# Reshaping a minibinder against ribosome-binding factor A

Target, ribosome-binding factor A from *Buchnera aphidicola*: MLKNFNRAERLGHCFQKELSYILYHNIHDPRLFHKGTITNVSVSRDFKYGKVFIILWSLQNKKKISQYLKILQNASGFISFLLGKRISLRILPKLFFFHDSSFLEGEKISLILKKK

Starting minibinder, 70 residues: MEGLSDSEKLDVIHYTTIYALLALLQRLEKEAEENPERREELEKQIDMVMQIFHFLVQGYKDMKYAMAQQ

Computed backbone of the complex, before any changes:
């Protein structure tokens, strides 16, 4: 269990870097291009799927955010294929994309400062 | 900042910087929308800020990952 947890964390860190490269360099759809940045990737302990969290800096309403994520999710098979080629995976993970709203929670900073 | 761990100081710095860069990106995008004659110039500025934003987010994750390995 602890070994699989550590391995999943290493894959998550690796996926974050490689998926960021793919999103920036290989995804040319103007609806997706330069709309956000990947902030975290969480890989399941069985390595079958990955949760990809993205900050979306230019989309301010829930409908536009949902539309972006739907388009990105529809491309997830292609993105997973590219990921597999870059890091030579034998089993392609199923990727799920989520909006990262942690920046909008300025309370994280406030809570850190308030505990002092 | 006394009493904050190094990890907490990094978090405060990171989130503050990210907030500022997101605000800058939103302002640049609004200017490009309102000033179509400057769109090409402003889109180049947005691209540069996006590269910086991407670099900072990855650096933060690398530092947090390295700290967790200790």
């Amino acid at each position: 269990m602890l070994k699989n947890f550590n391995r999943a964390e290493r894959l998550g860190h690796c996926f974050q870097k490689e998926l960021s490269y793919i999103l920036y360099h290989n995804i040319h759809d103007p609806r997706l291009f330069h709309k956000g940045t990947i902030t975290n990737v969480s890989v399941s302990r069985d390595f079958k799927y990955g949760k990809v969290f993205i900050i979306l800096w230019s989309l301010q309403n829930k409908k536009k955010i949902s539309q972006y994520l739907k388009i990105l999710q529809n491309a997830s098979g292609f993105i997973s294929f590219l990921l597999g080629k870059r890091i030579s995976l034998r089993i392609l993970p199923k990727l799920f994309f989520f909006h990262d709203s942690s920046f909008l929670e300025g309370e994280k900073i406030s809570l850190i400062l308030k505990k002092k | 900042m006394e009493g904050l761990s190094d990890s907490e100081k990094l978090d405060v710095i990171h989130y503050t910087t990210i907030y500022a860069l997101l605000a800058l990106l939103q302002r640049l995008e609004k200017e490009a929308e309102e000033n179509p004659e400057r769109r090409e110039e402003l889109e180049k500025q947005i691209d540069m800020v996006m590269q910086i934003f991407h670099f900072l987010v990855q650096g933060y994750k690398d530092m947090k990952y390295a700290m967790a390995q200790q």

The binder began with two helices laid across the target. Helix 1 met a largely hydrophobic surface that included target Ile55, Trp57, Phe103, Ile109 and Ile112. Helix 2 ran from target Trp57 over the strand carrying Thr37 and Thr39, and along a more polar helix bearing His13, Gln16 and Ser20.

All structures and binding effects here were computed, not measured, and may be mistaken. Each variant was made from and compared with the best design so far, called the working design.

## I18K, L25R, E29M and Q51L

Together, I18K, L25R, E29M and Q51L ranked worse than the starting design. Binder Ile18, Leu25 and Gln51 had rested against target Phe103, Trp57 and Tyr24, respectively, while Glu29 only grazed the site. The variant could not be placed reliably. Putting charges into hydrophobic contacts may have hurt, but no single substitution could be blamed.

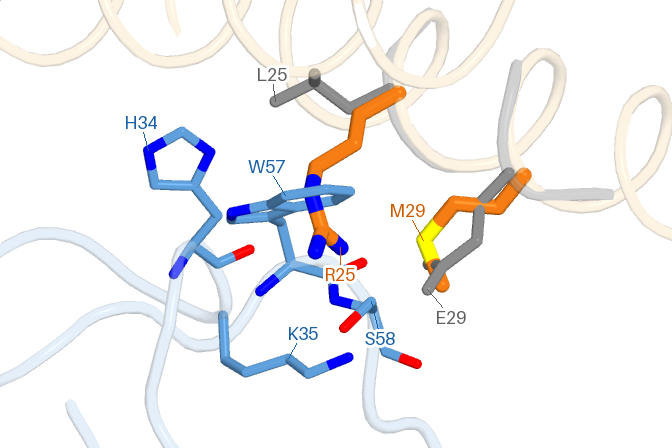
L25R and E29M overlaid on the earlier pose, with old side chains gray, new ones orange, and target His34, Lys35, Trp57 and Ser58 blue. The close-ups each come from a single predicted structure, whose polar contacts are dashed; some don't hold up in repeat predictions, and the text doesn't count them.

## D62Y

Computed binding went down with D62Y. Binder Asp62, on helix 2, had hydrogen-bonded to target His13. No dependable pose emerged for the tyrosine, but a small carboxylate plausibly suited this spot near target Lys17 better than a bulky neutral ring.

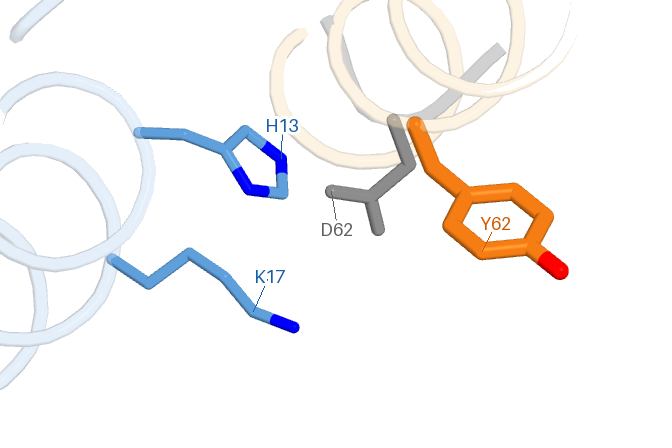
D62Y overlaid on the earlier pose beside target His13 and Lys17.

## Y19R, L22A, V57Y and K61R

The combination of Y19R, L22A, V57Y and K61R scored below the starting design. Binder Tyr19 and Leu22 had both touched target Phe103, Val57 had covered target Thr37, and Lys61 had hydrogen-bonded to target Asn40 and the Thr39 backbone. With both helices altered and no trustworthy pose, the cause remained open.

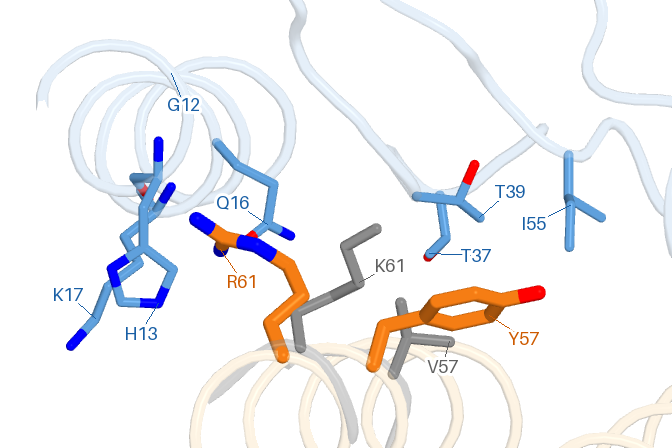
K61R and V57Y overlaid on the earlier pose near target Gln16, Thr37 and Thr39.

## E29D

E29D left computed binding about level and was not kept. Binder Glu29, on helix 1, had only brushed target Trp57 and Ser58, whereas the shorter aspartate settled against Trp57. The charge was preserved, and the closer contact brought no evident benefit.

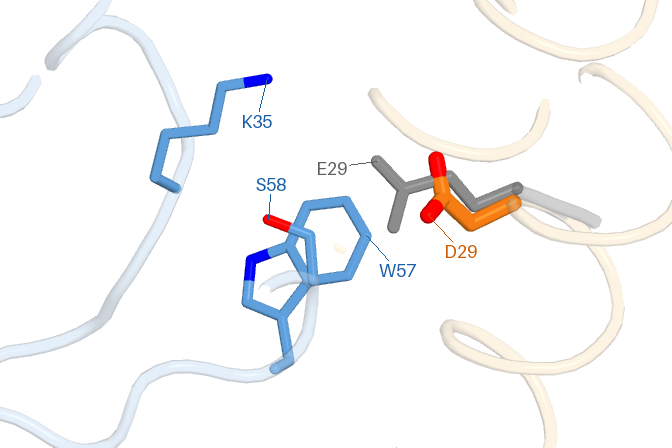
E29D with target Lys35, Trp57 and Ser58.

## I18W

I18W was predicted to improve binding and gave the new working design. Both side chains lay against target Phe103, but the broad indole probably offered that ring more surface. On helix 2, binder Met50 also reached target Gly36, and binder Gln58 gained a hydrogen bond to target Gln16, so part of the benefit may have been indirect.

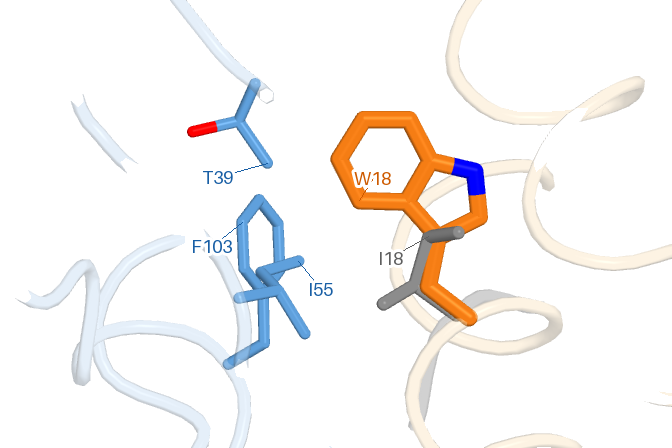
I18W with target Thr39, Ile55 and Phe103.

## D11E

With D11E, the ranking hardly moved, and the working design stayed. The longer glutamate on helix 1 leaned on target Ile112, which aspartate had scarcely reached. Elsewhere, binder Lys61 gained a hydrogen bond to target Asn40 while binder Met50 left target Gly36, perhaps an even trade.

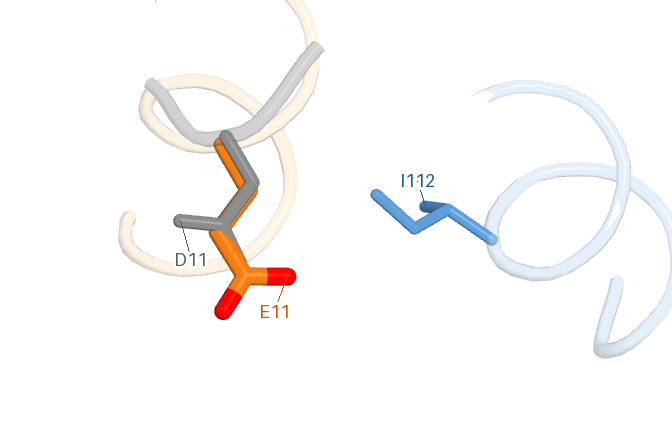
D11E beside target Ile112.

## M1F, L4Q, E29D and K61W

A variant carrying M1F, L4Q, E29D and K61W ranked worse. In the binder's opening loop, Met1 had touched target Leu113, but neither Phe1 nor Gln4 held a lasting contact. Binder Asp29 loosened from target Trp57. Binder Trp61 kept the hydrogen bond to the target Thr39 backbone but exchanged Gln16 for His13 and Asn40 as packing partners. Any of these shifts could have contributed.

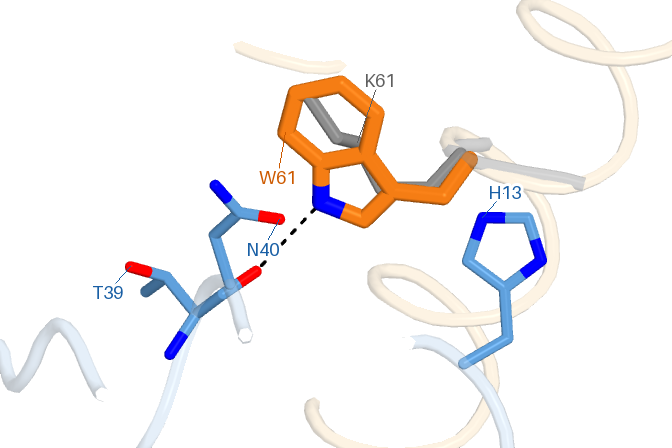
K61W near target His13, Thr39 and Asn40, with the old binder overlaid on the new pose.

## Y65F

Y65F scored about the same as the working design and was set aside. Binder Tyr65, late in helix 2, had lain against target His13, and phenylalanine touched both His13 and Arg10. The hydroxyl therefore seemed dispensable.

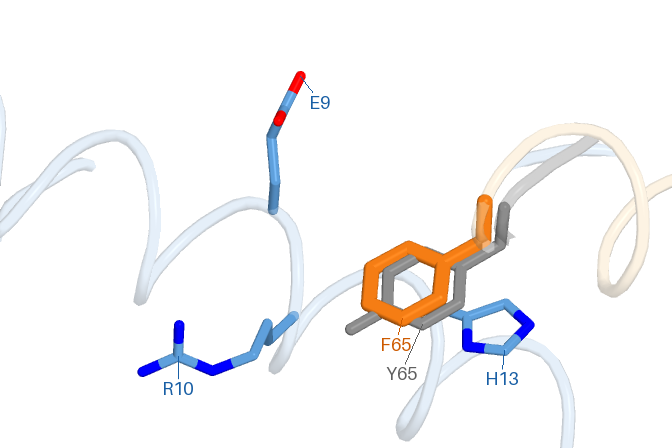
Y65F with target Glu9, Arg10 and His13.

## E29F

Computed binding went down sharply with E29F. In the working design, binder Glu29 rested on target Trp57, and replacing it left no credible pose. An aromatic ring might seem a natural partner for tryptophan, but this position may have needed some polar character.

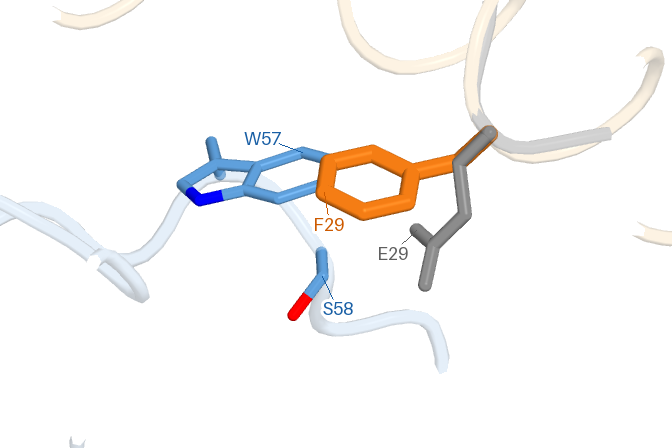
E29F overlaid on the earlier pose beside target Trp57 and Ser58.

## L22V, E29Y and V57D

L22V, E29Y and V57D together ranked about level and were not carried forward. Binder Val22 kept target Trp57 but lost Ile55, while binder Asp57 replaced hydrophobic packing with a hydrogen bond to target Thr37. Binder Tyr29 lay against target Trp57 and Ser58. A ring was thus tolerated at position 29, possibly because of its hydroxyl or the accompanying substitutions.

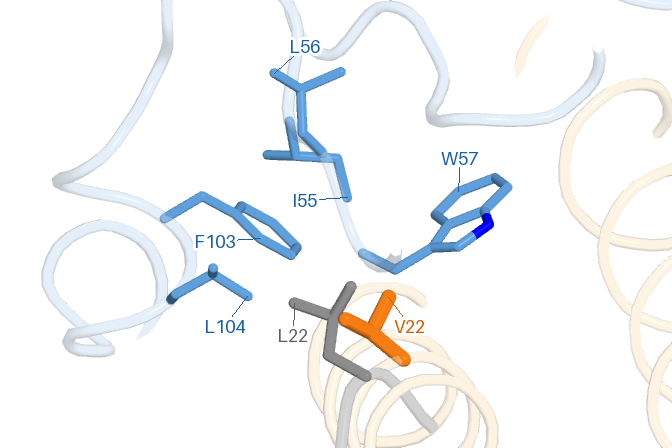
L22V among target Ile55, Trp57, Phe103 and Leu104.

## V12W, Y19L and Q58H

The set V12W, Y19L and Q58H was predicted to impair binding severely. Binder Val12 had contacted target Ile112, and Tyr19 had been only lightly engaged. Binder Gln58 had hydrogen-bonded to target Gln16, Ser20, Thr37 and the Ile38 backbone. Disrupting that network was a plausible cause, though the variant had no reliable pose to confirm it.

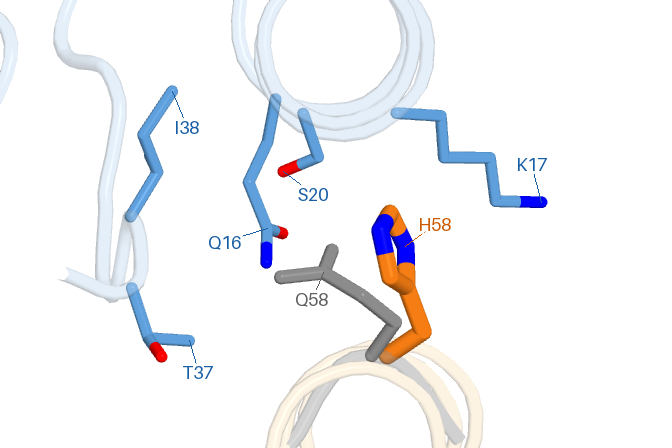
Q58H with target Gln16, Ser20, Thr37 and Ile38.

## M50R, F53M and Y65F

Computed binding went up with M50R, F53M and Y65F, and all entered the working design. Binder Arg50 kept methionine's contact with target Trp57 and added a backbone hydrogen bond to target Tyr24, despite lying near the target's like-charged Lys35. Binder Met53 touched target Trp57, whereas Phe53 had covered target Thr37 and Ile55. Binder Phe65 again met target Arg10 and His13.

Because Y65F alone had been neutral, the gain probably involved the other substitutions, whose effects could not be separated.

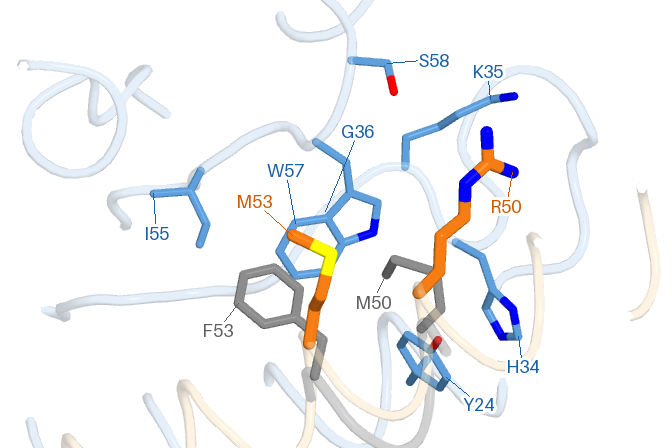
M50R and F53M with target Tyr24, Lys35, Ile55 and Trp57.

## Q58T

Q58T scored far below the working design. Binder Gln58 had bridged the target's helix and strand through Gln16, Ser20, Thr37 and Ile38, while threonine merely skimmed Gln16. A new salt bridge between binder Asp62 and target Lys17 did not compensate. Threonine is polar too, but apparently lacked the reach of glutamine, whose amide can both donate and accept hydrogen bonds.

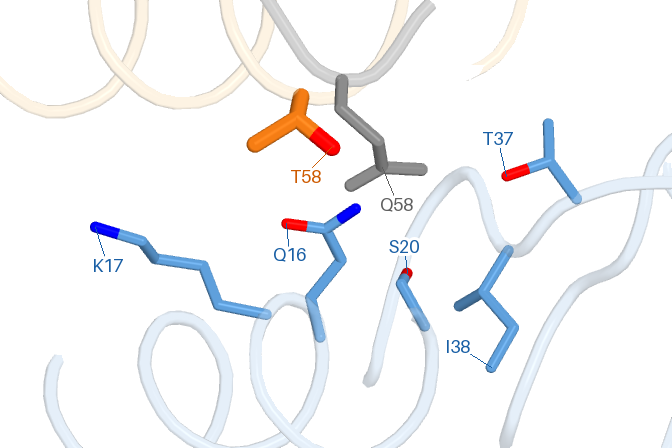
Q58T with target Gln16, Ser20, Thr37 and Ile38.

## H14F, Y15F, W18I and Q26R

Combining H14F, Y15F, W18I and Q26R gave a variant that ranked better and became the working design. Binder Phe14 and Phe15 kept their predecessors' partners, target Phe103 for both and Lys108 and Ile109 for the latter. Binder Arg26 hydrogen-bonded to the target Trp57 backbone, where glutamine had made no stable contact.

Restoring binder Ile18 preserved contact with target Trp57 but gave up Ile55 and Phe103. The less polar rings nearby may have made tryptophan unnecessary, although no substitution was isolated.

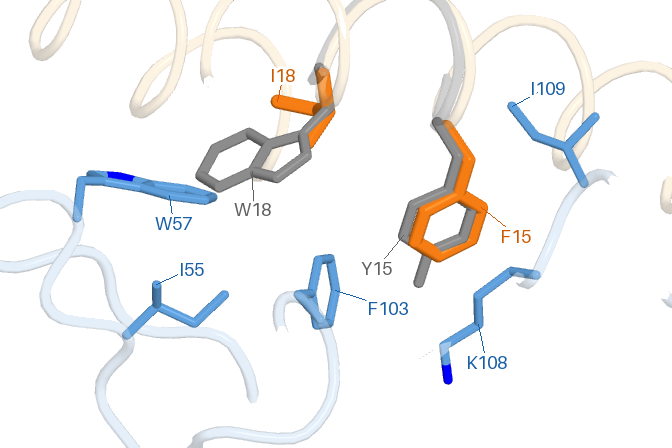
Y15F and W18I with target Trp57, Phe103, Lys108 and Ile109.

## L25D

L25D scored above the working design and was carried forward. Binder Leu25 had sat against target Trp57, yet aspartate made no persistent contact. Binder Ile18 moved from target Trp57 to Leu104, binder Gln58 regained its hydrogen bond to target Thr37, and binder Arg26 and Arg50 lost bonds to the target backbone. The local contacts did not explain the gain, though the helices may have settled more favorably.

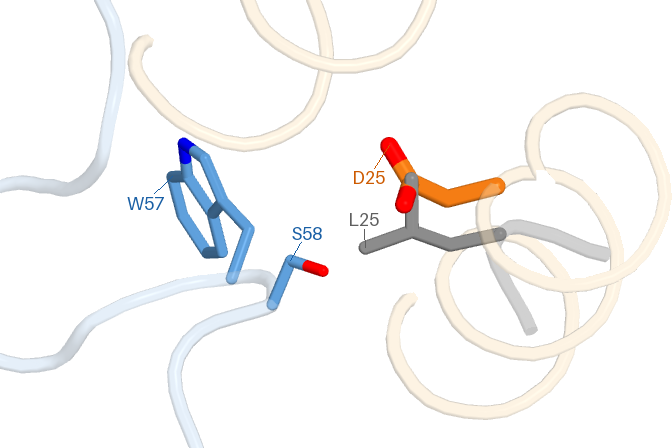
L25D beside target Trp57 and Ser58.

## R50F

R50F sent computed binding steeply down. Phenylalanine retained arginine's contact with target Trp57, removed the charge near Lys35, and spread across target Tyr24, His34, Lys35 and Gly36. However, binder Ile18, Val57 and Gln58 lost packing against target Leu104, Phe103 and Ser20, respectively. A snug local fit seemed to come at the expense of the wider interface.

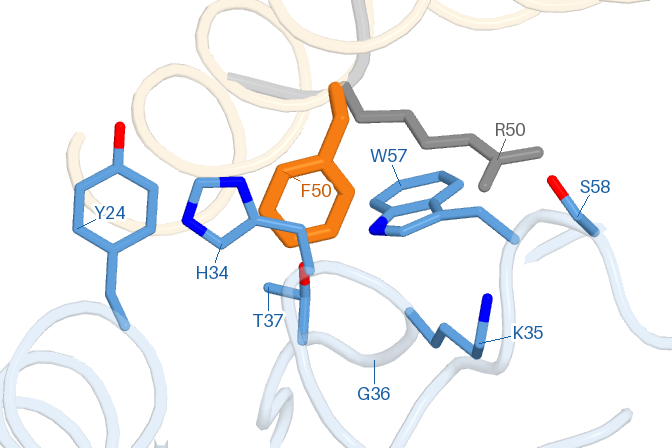
R50F among target Tyr24, His34, Lys35, Gly36 and Trp57.

## L22F, F55L and Y60S

The variant with L22F, F55L and Y60S ranked far worse. Binder Phe22 touched target Trp57 and Leu104 as leucine had, and binder position 55 stayed out of steady contact. Serine lost the contact between binder Tyr60 and target Phe103. That loss may have mattered, as might extra bulk at position 22 or altered packing within the binder.

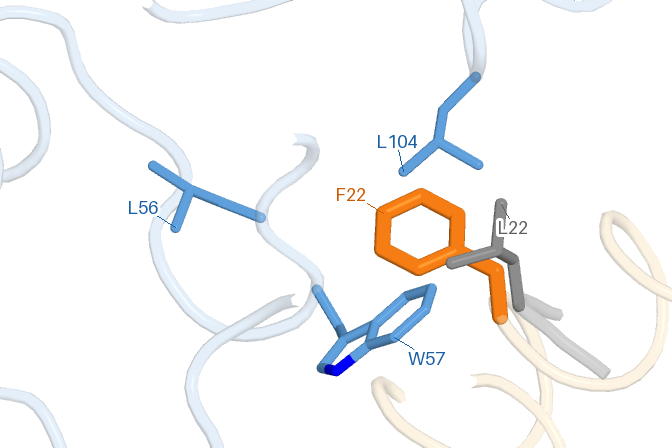
L22F with target Leu56, Trp57 and Leu104.

## E29W, H54V and D62Q

E29W, H54V and D62Q were jointly predicted to impair binding greatly. Binder Glu29, His54 and Asp62 had hydrogen-bonded to target Ser58, Thr37 and His13, respectively, and the histidine had also nestled against target Ser20 and Tyr24. The new pose was uncertain. Positions 29 and 62 had each been sensitive alone, so the drop could not be pinned on H54V.

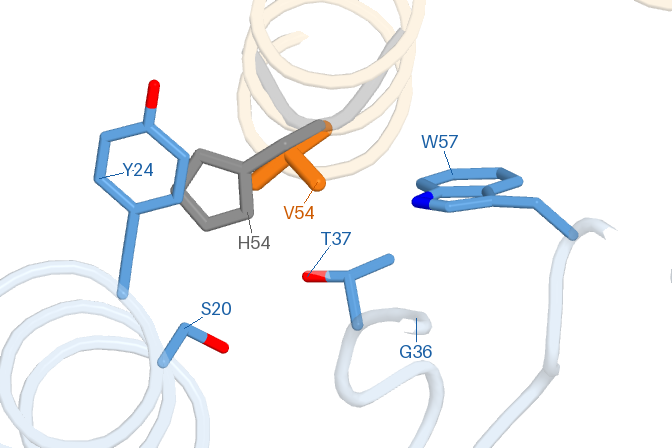
H54V overlaid on the earlier pose near target Ser20, Tyr24 and Thr37.

## D47Q, R50N and Q58T

With D47Q, R50N and Q58T, the variant scored far below the working design. Binder Gln47 lost aspartate's hydrogen bond to target His34, while binder Asn50 stayed on target Trp57 and bonded to Ser58. Binder Thr58 again failed to reproduce glutamine's network. Given its earlier effect alone, Q58T probably accounted for much of the decline.

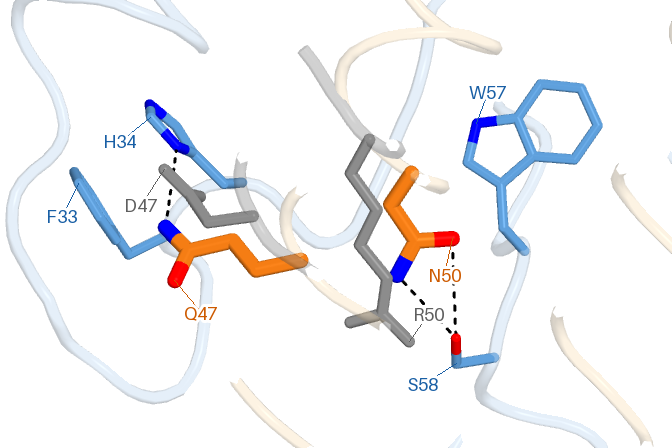
R50N and D47Q with target Phe33, His34, Trp57 and Ser58.

## The final design

The best design overall was the one produced by L25D: MEGLSDSEKLDVIFFTTIYALLALDRRLEKEAEENPERREELEKQIDMVRQIMHFLVQGYKDMKFAMAQQ

It ranked far better than the start and had a confidently predicted interface. It carried H14F, Y15F, L25D, Q26R, M50R, F53M and Y65F, with position 18 back at its original isoleucine.

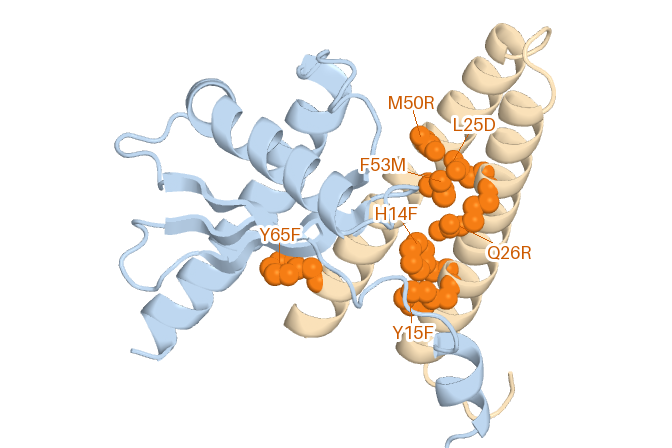
The final complex, with the target pale blue, the binder pale orange, and side chains that differ from the start as orange spheres.

## What this target wants from a binder

Along helix 1, the predictions favored hydrophobic coverage: binder Val12 on target Ile112, aromatic rings at binder positions 14, 15 and 19 against the target stretch from Phe103 to Ile109, and aliphatic side chains at 18 and 22 beside target Leu104. Binder Leu22, Met53 and Val57 gathered around target Trp57, and binder Tyr60 met target Phe103. Most of these were changed only in groups, so their individual roles remained tentative. At binder position 25, aspartate was preferred to leucine even without a contact.

Along helix 2, the predictions favored polar side chains with suitable reach. The clearest case was binder Gln58, linking target Gln16 and Ser20 to the neighboring strand. The best design also kept binder Asp47, His54, Lys61 and Asp62 as hydrogen-bond partners for target His34, Thr37, Thr39 and His13, respectively. Arginine served well at binder position 50, and either tyrosine or phenylalanine suited 65.

The substitutions that the predictions most clearly argued against were threonine at binder position 58, phenylalanine at 29 or 50, and tyrosine at 62. Extra packing at one spot was a poor guide to computed binding when it disturbed contacts elsewhere.